# Side-chain swaps in a minibinder against a CBS domain-containing protein

The target is a CBS domain-containing protein from Bacteroidota.

Target sequence: MNFTGVKAAEPTKSVHQYRPVTDYMTSDVITFSPDQSIADAMDTFLELRISGAPVVDHNGKILGILSEIDCLKILVDEAYHNLPHGRINVSNYMSAGVSTVPITADVLDVASKFLRTHFRRFPVVDVNGKLVGQVSRRDILKATRDMKTSTW

Starting binder sequence: MTPDEELEAEVEEALRGKYSHFPEEKRQAFLKMLREVIRAVSNFPPERKKAAHALLRQTLENLEDIYR

Backbone model:
């Protein structure tokens, strides 16, 4: 999905009802290293029961996303190409071009992005691309309910 | 029935039952991919094969996120 850049209910100036994404995001994000082996990534997916996670460098800069589906594709490639298990790492199969949310976004910005995409969550990044958290559809649902309760 | 055959049967049952509301084209494409993975791991060492089977089952459980 491409972003249109248009929010369906974009506030005209003077409306500052929307809380920043940082009020609702989770800062404890499970991540992978790009040189981590796929076997370790598989164990992490199974242990933590997650379906995908950001890949970050040593400085915390987001490089991509790895998913369970990516791990399955690698298993097929390893078997058919007889590749050593330890040679294949996360960076070879992660999805680059990560769709992220800037730390400066508000709840409306994030809600609009969820409406235009199929993603269940977005990494939140600072101006340098460093991962600072993640935000989910559930987080935004909670935020919109909070707004309805507090506004007239 | 071998573990591979049991897993393939689980996949087929889920796609015909739990995920029967998915578009037919998508169900067949995913079934083909899962069968390819099952065959690919059939010759893995036992520990790797068990982990691969577990990941396949978890991916199947998460399939709703793909076709919402």
């Amino acid at each position: 999905m491409n972003f249109t850049g248009v929010k369906a209910a974009e506030p005209t100036k003077s409306v500052h009802q929307y809380r920043p994404v940082t009020d609702y995001m989770t800062s404890d994000v499970i991540t992978f290293s790009p040189d981590q082996s796929i076997a370790d990534a598989m164990d992490t997916f199974l242990e933590l029961r997650i379906s995908g996670a950001p890949v970050v460098d040593h400085n915390g800069k987001i490089l991509g996303i790895l998913s369970e589906i990516d791990c399955l594709k690698i298993l097929v490639d390893e078997a058919y190409h007889n590749l050593p298990h330890g040679r294949i790492n996360v960076s070879n199969y992660m999805s680059a071009g990560v769709s992220t949310v800037p730390i400066t976004a508000d709840v409306l910005d994030v809600a609009s992005k969820f409406l235009r995409t199929h993603f269940r969550r977005f990494p939140v990044v600072d101006v340098n691309g460093k991962l600072v958290g993640q935000v989910s559809r559930r987080d935004i649902l909670k935020a919109t309910r909070d707004m309805k309760t507090s506004t007239w | 029935m071998t573990p591979d055959e049991e897993l393939e049967a689980e996949v087929e049952e889920a796609l015909r039952g739990k995920y029967s509301h998915f578009p037919e084209e998508k169900r067949q494409a995913f079934l083909k991919m899962l069968r390819e993975v099952i065959r690919a791991v059939s010759n893995f060492p036992p520990e790797r094969k068990k982990a691969a089977h577990a990941l396949l089952r978890q991916t199947l459980e998460n399939l709703e996120d793909i076709y919402r």

All structures, and all verdicts on whether a swap strengthens, weakens or preserves binding, are computed rather than measured.

## The middle of binder helix 3

Trial 1 makes the swap Q58K, and predicted affinity decreases sharply. Binder Q58 hydrogen-bonds to target E68 and to the backbone of target F45 and I50. Lysine forms a salt bridge with E68 and keeps the I50 bond, but loses the F45 bond and the packing against target L46. An amide can both donate and accept hydrogen bonds, which probably suits this site better than a charge does. The starting sequence remains the working design.

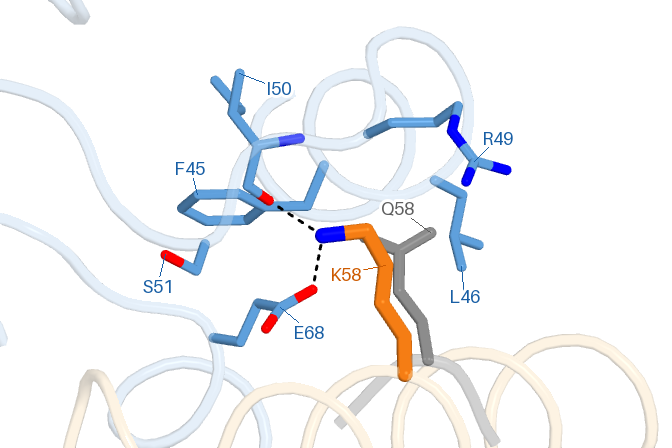
Q58K beside target F45, I50 and E68, with the old side chain gray, the new one orange and target residues blue. In every panel, a dashed line is a polar contact in that particular model; the discussion ignores those that don't recur across predictions.

Trial 2, T59I, leaves predicted affinity about the same. Binder T59 rests against target I69 and L72. Isoleucine keeps both contacts and also reaches target E68, while binder N62 loses its hydrogen bond to that glutamate. The gain and loss may cancel, and T59 stays.

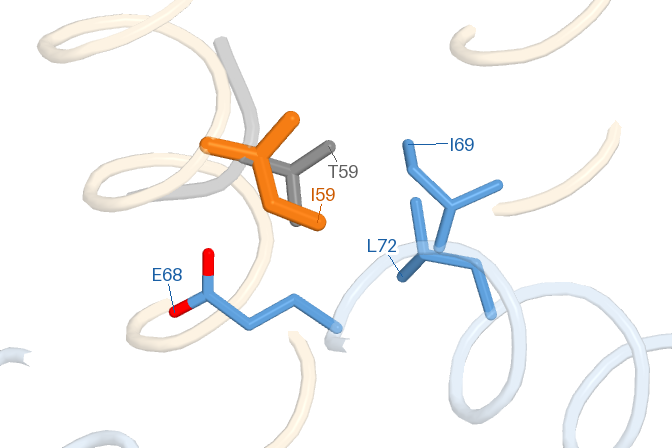
T59I with target E68, I69 and L72.

Trial 3 tests T59Y, which also scores level with the working design. Tyrosine meets the same target residues as threonine, I69 and L72, and the bond from binder N62 again disappears. The site seems to accommodate bulk without rewarding it, and the swap is set aside.

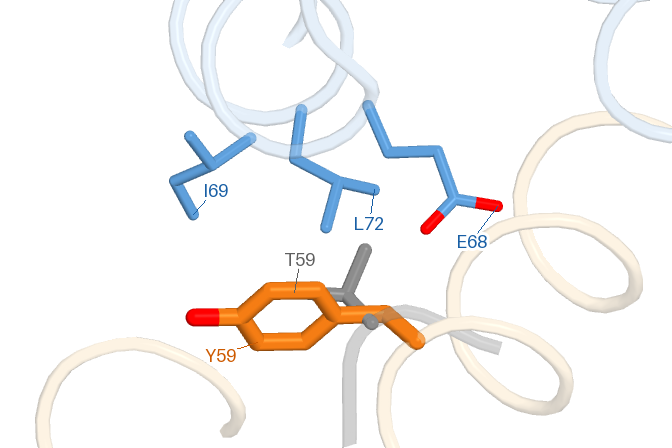
T59Y near target E68, I69 and L72.

In trial 4, A54Q has no appreciable effect on predicted binding. Alanine and glutamine both lie against target L46, and the added amide finds no hydrogen-bond partner on the target, which may explain the tie. A54 is retained.

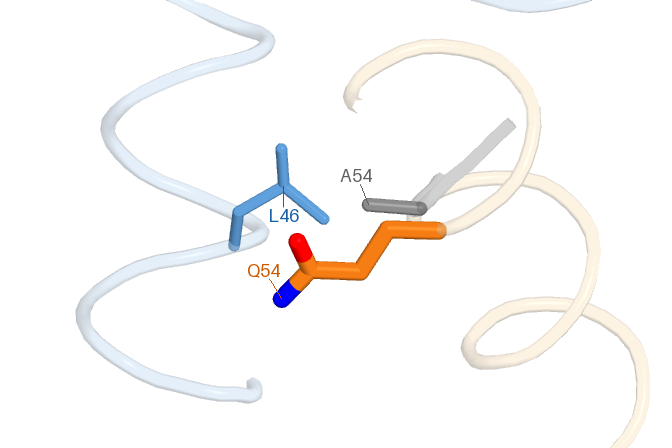
A54Q next to target L46.

## The ends of helix 3 and the adjoining loops

Trial 5 introduces I66H, and the variant is expected to be a much stronger binder. Near the end of helix 3, isoleucine contacts only target I69. Histidine keeps that contact, packs against target S51 and E68, and hydrogen-bonds to E68. Binder D65 also gains a hydrogen bond to target S51, although binder R48 loses its hold on target H85. A ring that both packs and hydrogen-bonds appears well matched to this partly polar patch. This variant becomes the working design.

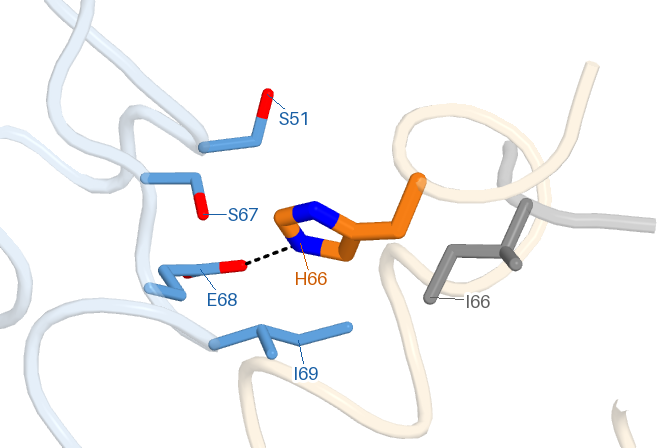
I66H among target S51, S67, E68 and I69.

Trial 6 pairs R48F with E64K, and the result is far inferior by the score. At the start of helix 3, binder R48 only grazes target L75 and E78, whereas phenylalanine packs against target A39, M42 and L75. At the other end, binder E64 has a salt bridge to target R120 that lysine cannot form. Placing a positive charge near that arginine is a plausible cost, but neither swap is tested alone. Both are dropped.

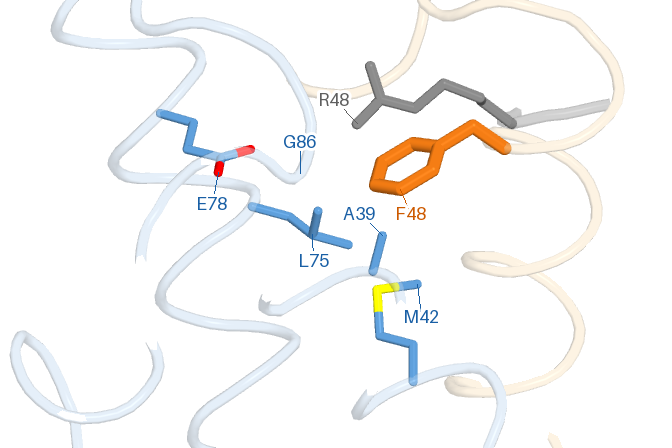
R48F with target A39, M42, L75 and E78.

With F44N and T59I together in trial 7, predicted affinity holds steady. In the loop before helix 3, binder F44 lies against target L75 and A79, while asparagine merely brushes target H85. Binder I59 has the same neighbors as threonine, target E68, I69 and L72. Binder N62 and D65 each lose a hydrogen bond, so the contacts do not readily explain the tie. Neither swap is kept.

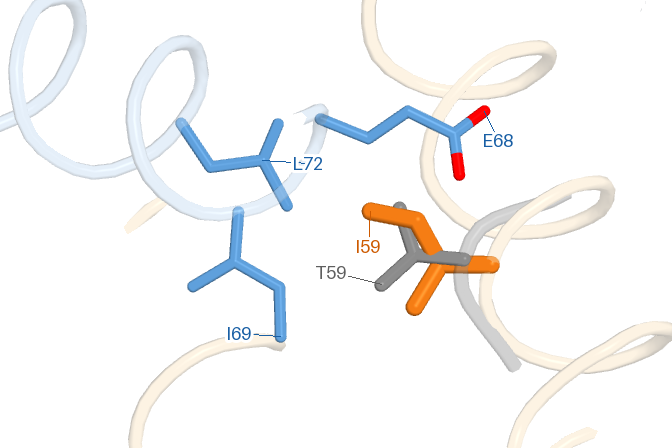
T59I against target E68, I69 and L72.

Trial 8 combines E61R and D65G, giving what is expected to be a weaker binder. Binder E61 forms a salt bridge with target R49, and binder D65 forms one with target R120 while hydrogen-bonding to target S51. All of these go, as does the bond from binder H66 to target E68. Lost charge pairing is a likely cause, and glycine may also loosen the helix, though the two swaps cannot be separated. The acidic residues stay.

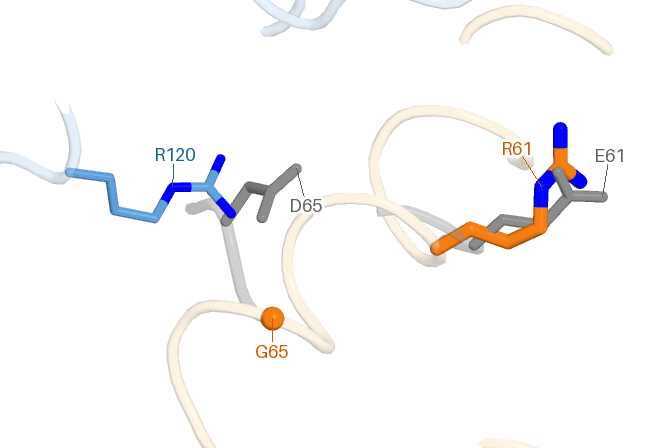
D65G and E61R with target R120, the old binder laid onto the new pose.

Trial 9 changes the binder's C-terminal residue with R68Q, and the score is essentially unmoved. Arginine lies against target H118 and F119, whereas glutamine makes only glancing contact with H118. This packing at the chain's end apparently contributes little. R68 remains.

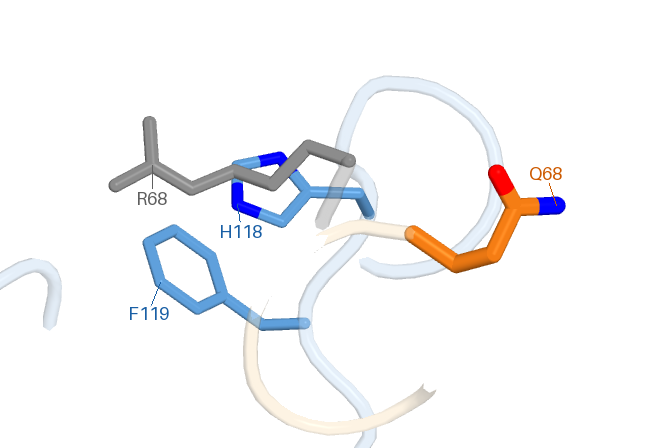
R68Q beside target H118 and F119.

## The surface around target E68 and L72, and the binder's tail

Trial 10, L56M, preserves predicted affinity. Binder L56 in helix 3 scarcely reaches target L72, and the longer, more flexible methionine settles against it. Closer contact here seems insufficient to matter, and the working design keeps leucine.

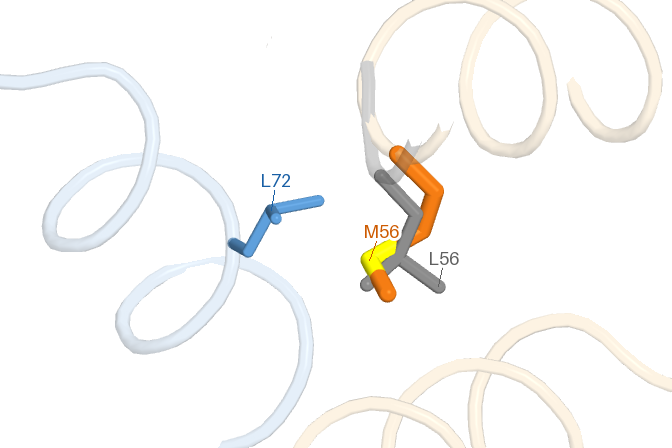
L56M next to target L72.

In trial 11, Q58H and R68N are made together, and predicted affinity decreases. Histidine keeps a hydrogen bond to target E68 but loses those to the backbone of target F45 and I50, and binder N62 loses its bond to E68. Asparagine gains a backbone bond to target H118 and leaves target F119. Given trials 1 and 9, the loss of glutamine is the likelier cause, although it is not isolated here. Neither swap is carried forward.

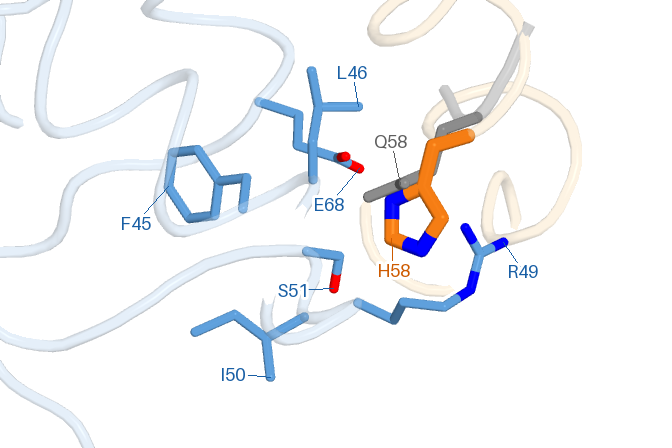
Q58H among target F45, R49, I50 and E68.

Trial 12 joins L34F in helix 2 with L56Q in helix 3, and the pair is superior by the score. Binder L34 has no stable contact with the target, while phenylalanine just reaches target L72, and the new glutamine packs against that same leucine. Farther along, binder D65 gains a salt bridge to target R121 and binder Y67 meets target H118, though some packing elsewhere is lost. The benefit may be indirect, arising from how the helices sit together. Both swaps enter the working design.

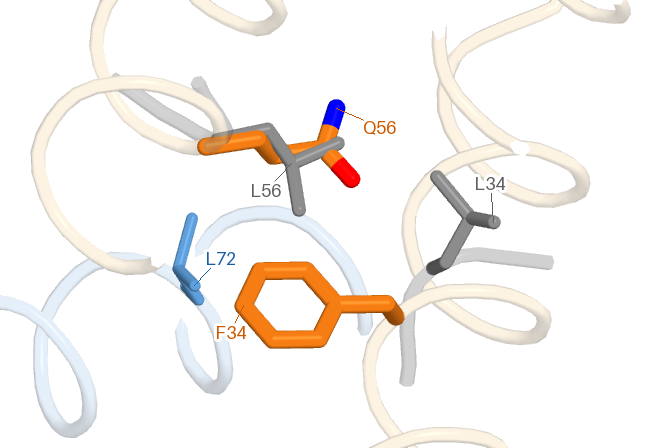
L56Q and L34F around target L72.

Trial 13 follows with Q56M, and expected binding is about equal. Both side chains pack against target L72, so the amide seems dispensable. Methionine ties with leucine in trial 10 and with glutamine here, which points to F34 as the likelier source of the gain in trial 12. Q56 stays.

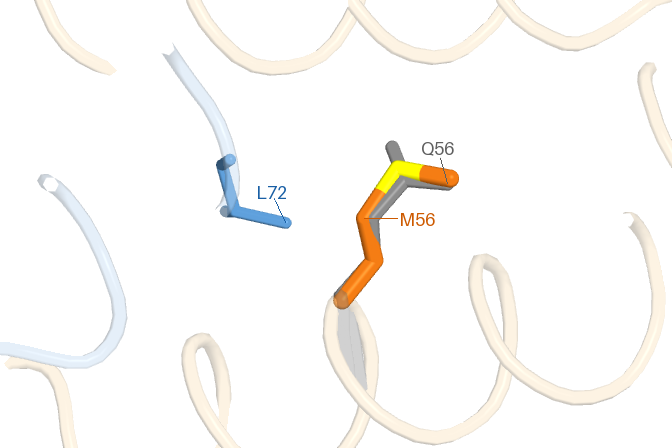
Q56M beside target L72.

Trial 14 repeats R68Q on the updated working design, again with no real change in predicted affinity. Here arginine only skims target H118 and F119, while glutamine rests on F119. As in trial 9, small shifts in the tail's packing appear unimportant, and arginine is kept.

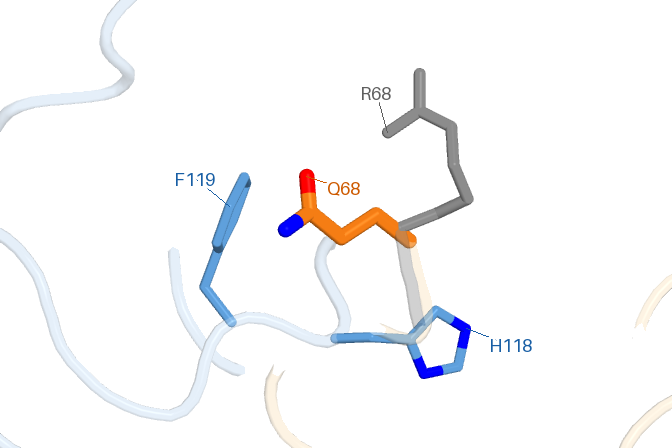
R68Q near target H118 and F119.

## The patch around target M42 and L46

Trial 15 makes the swap A51Y, and predicted affinity increases. Early in helix 3, alanine hardly reaches target L46. Tyrosine spans the gap, packing against target M42 and L46 and hydrogen-bonding to both the side chain and backbone of target D43. Covering this nonpolar surface probably outweighs the packing that binder L55 and E36 give up. Y51 joins the working design.

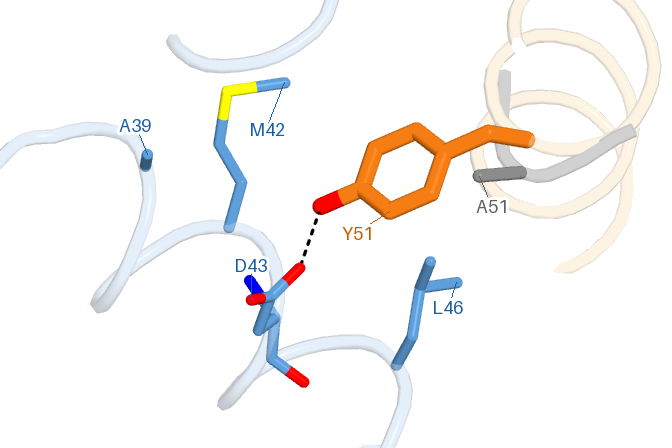
A51Y with target A39, M42, D43 and L46.

Trial 16 combines L55K and R68E, and the variant is expected to be a far weaker binder. In the working design, binder L55 sits among target L46, C71 and L72, and binder R68 touches target F119. The variant cannot be placed reliably on the target, so its contacts are unknown. Burying a lysine in a nonpolar site would be costly, but the charge reversal in the tail may also contribute. Both swaps are discarded.

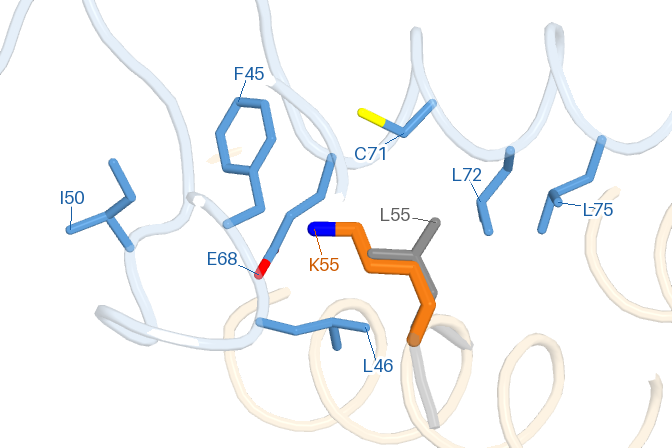
L55K near target L46, C71 and L72, with the variant laid onto the earlier design's pose.

Trial 17, L55F, scores on a par with the working design. Phenylalanine retains target L46 and C71, gives up target L72, and adds target M42, F45 and E68. The site evidently accepts a larger hydrophobic group without favoring it, and L55 stays.

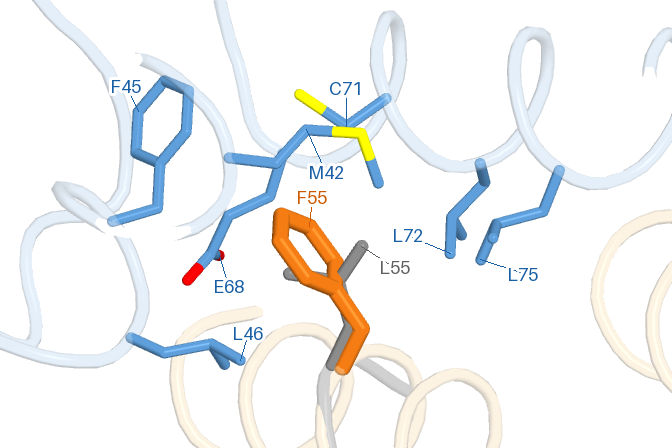
L55F among target M42, F45, L46, E68 and C71.

## The edges of the interface

Trial 18 reverses a charge in helix 2 with R39E, and predicted binding is essentially unchanged. Neither side chain makes lasting contact with the target, which probably explains the indifference to charge. Binder R39 is retained.

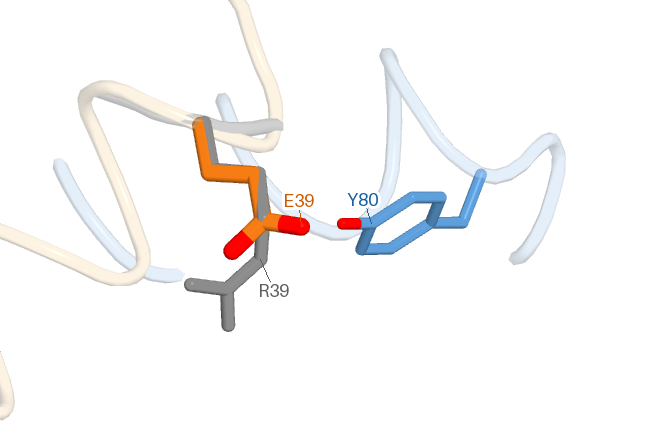
R39E with target Y80.

Trial 19 pairs Y51F with D65E, and predicted affinity stays about level. Phenylalanine still covers target M42 and L46 but lacks the hydroxyl that bonds to target D43. Glutamate keeps the salt bridge to target R121 and only packs against target S51 and R120, where aspartate makes polar interactions. Unless the swaps offset each other, the ring and the negative charge seem to matter more than the exact bonds. Neither is adopted.

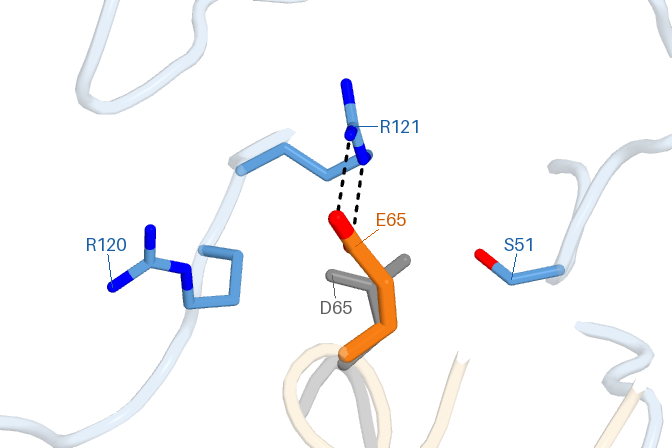
D65E beside target S51, R120 and R121.

## The whole interface

The best design overall is the variant from trial 15, carrying L34F, A51Y, L56Q and I66H. It is expected to be a much stronger binder than the starting sequence, and its interface is predicted with confidence.

Final binder sequence: MTPDEELEAEVEEALRGKYSHFPEEKRQAFLKMFREVIRAVSNFPPERKKYAHALQRQTLENLEDHYR

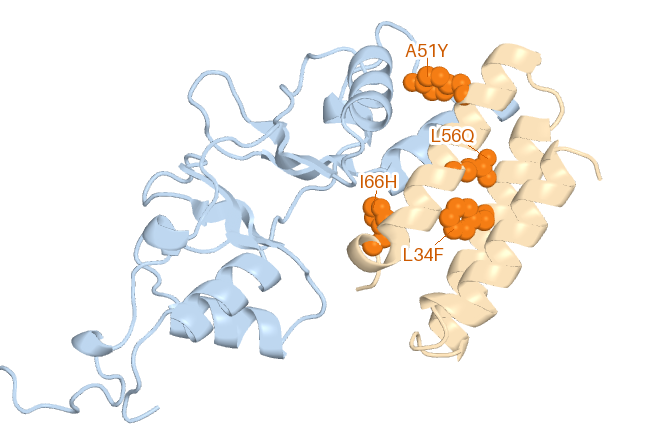
The final complex, with the target pale blue, the binder pale orange and the side chains that differ from the start as orange spheres.

The predictions favor a binder whose helix 3 matches both the nonpolar and the polar parts of this target. On the nonpolar side, they favor an aromatic ring at binder position 51 over target M42 and L46, and leucine or phenylalanine at 55. Binder M33, V37, A40 and V41 in helix 2 extend the packing along target I69, L72, L75 and V76, probably with indirect help from binder F34.

On the polar side, they favor glutamine at binder position 58 to bond with the target backbone, and histidine at 66, which joins binder Q58 and N62 around target E68. Acidic residues at binder positions 61, 64 and 65 appear to suit target R49, R120 and R121, although that evidence comes from paired swaps.

Binder positions 39, 54, 56 and 59 tolerate the swaps tried, and 68 accepts glutamine. The predictions argue against replacing Q58 with lysine and, less directly, against histidine there, a charge at 55, or stripping acidic residues from the end of helix 3.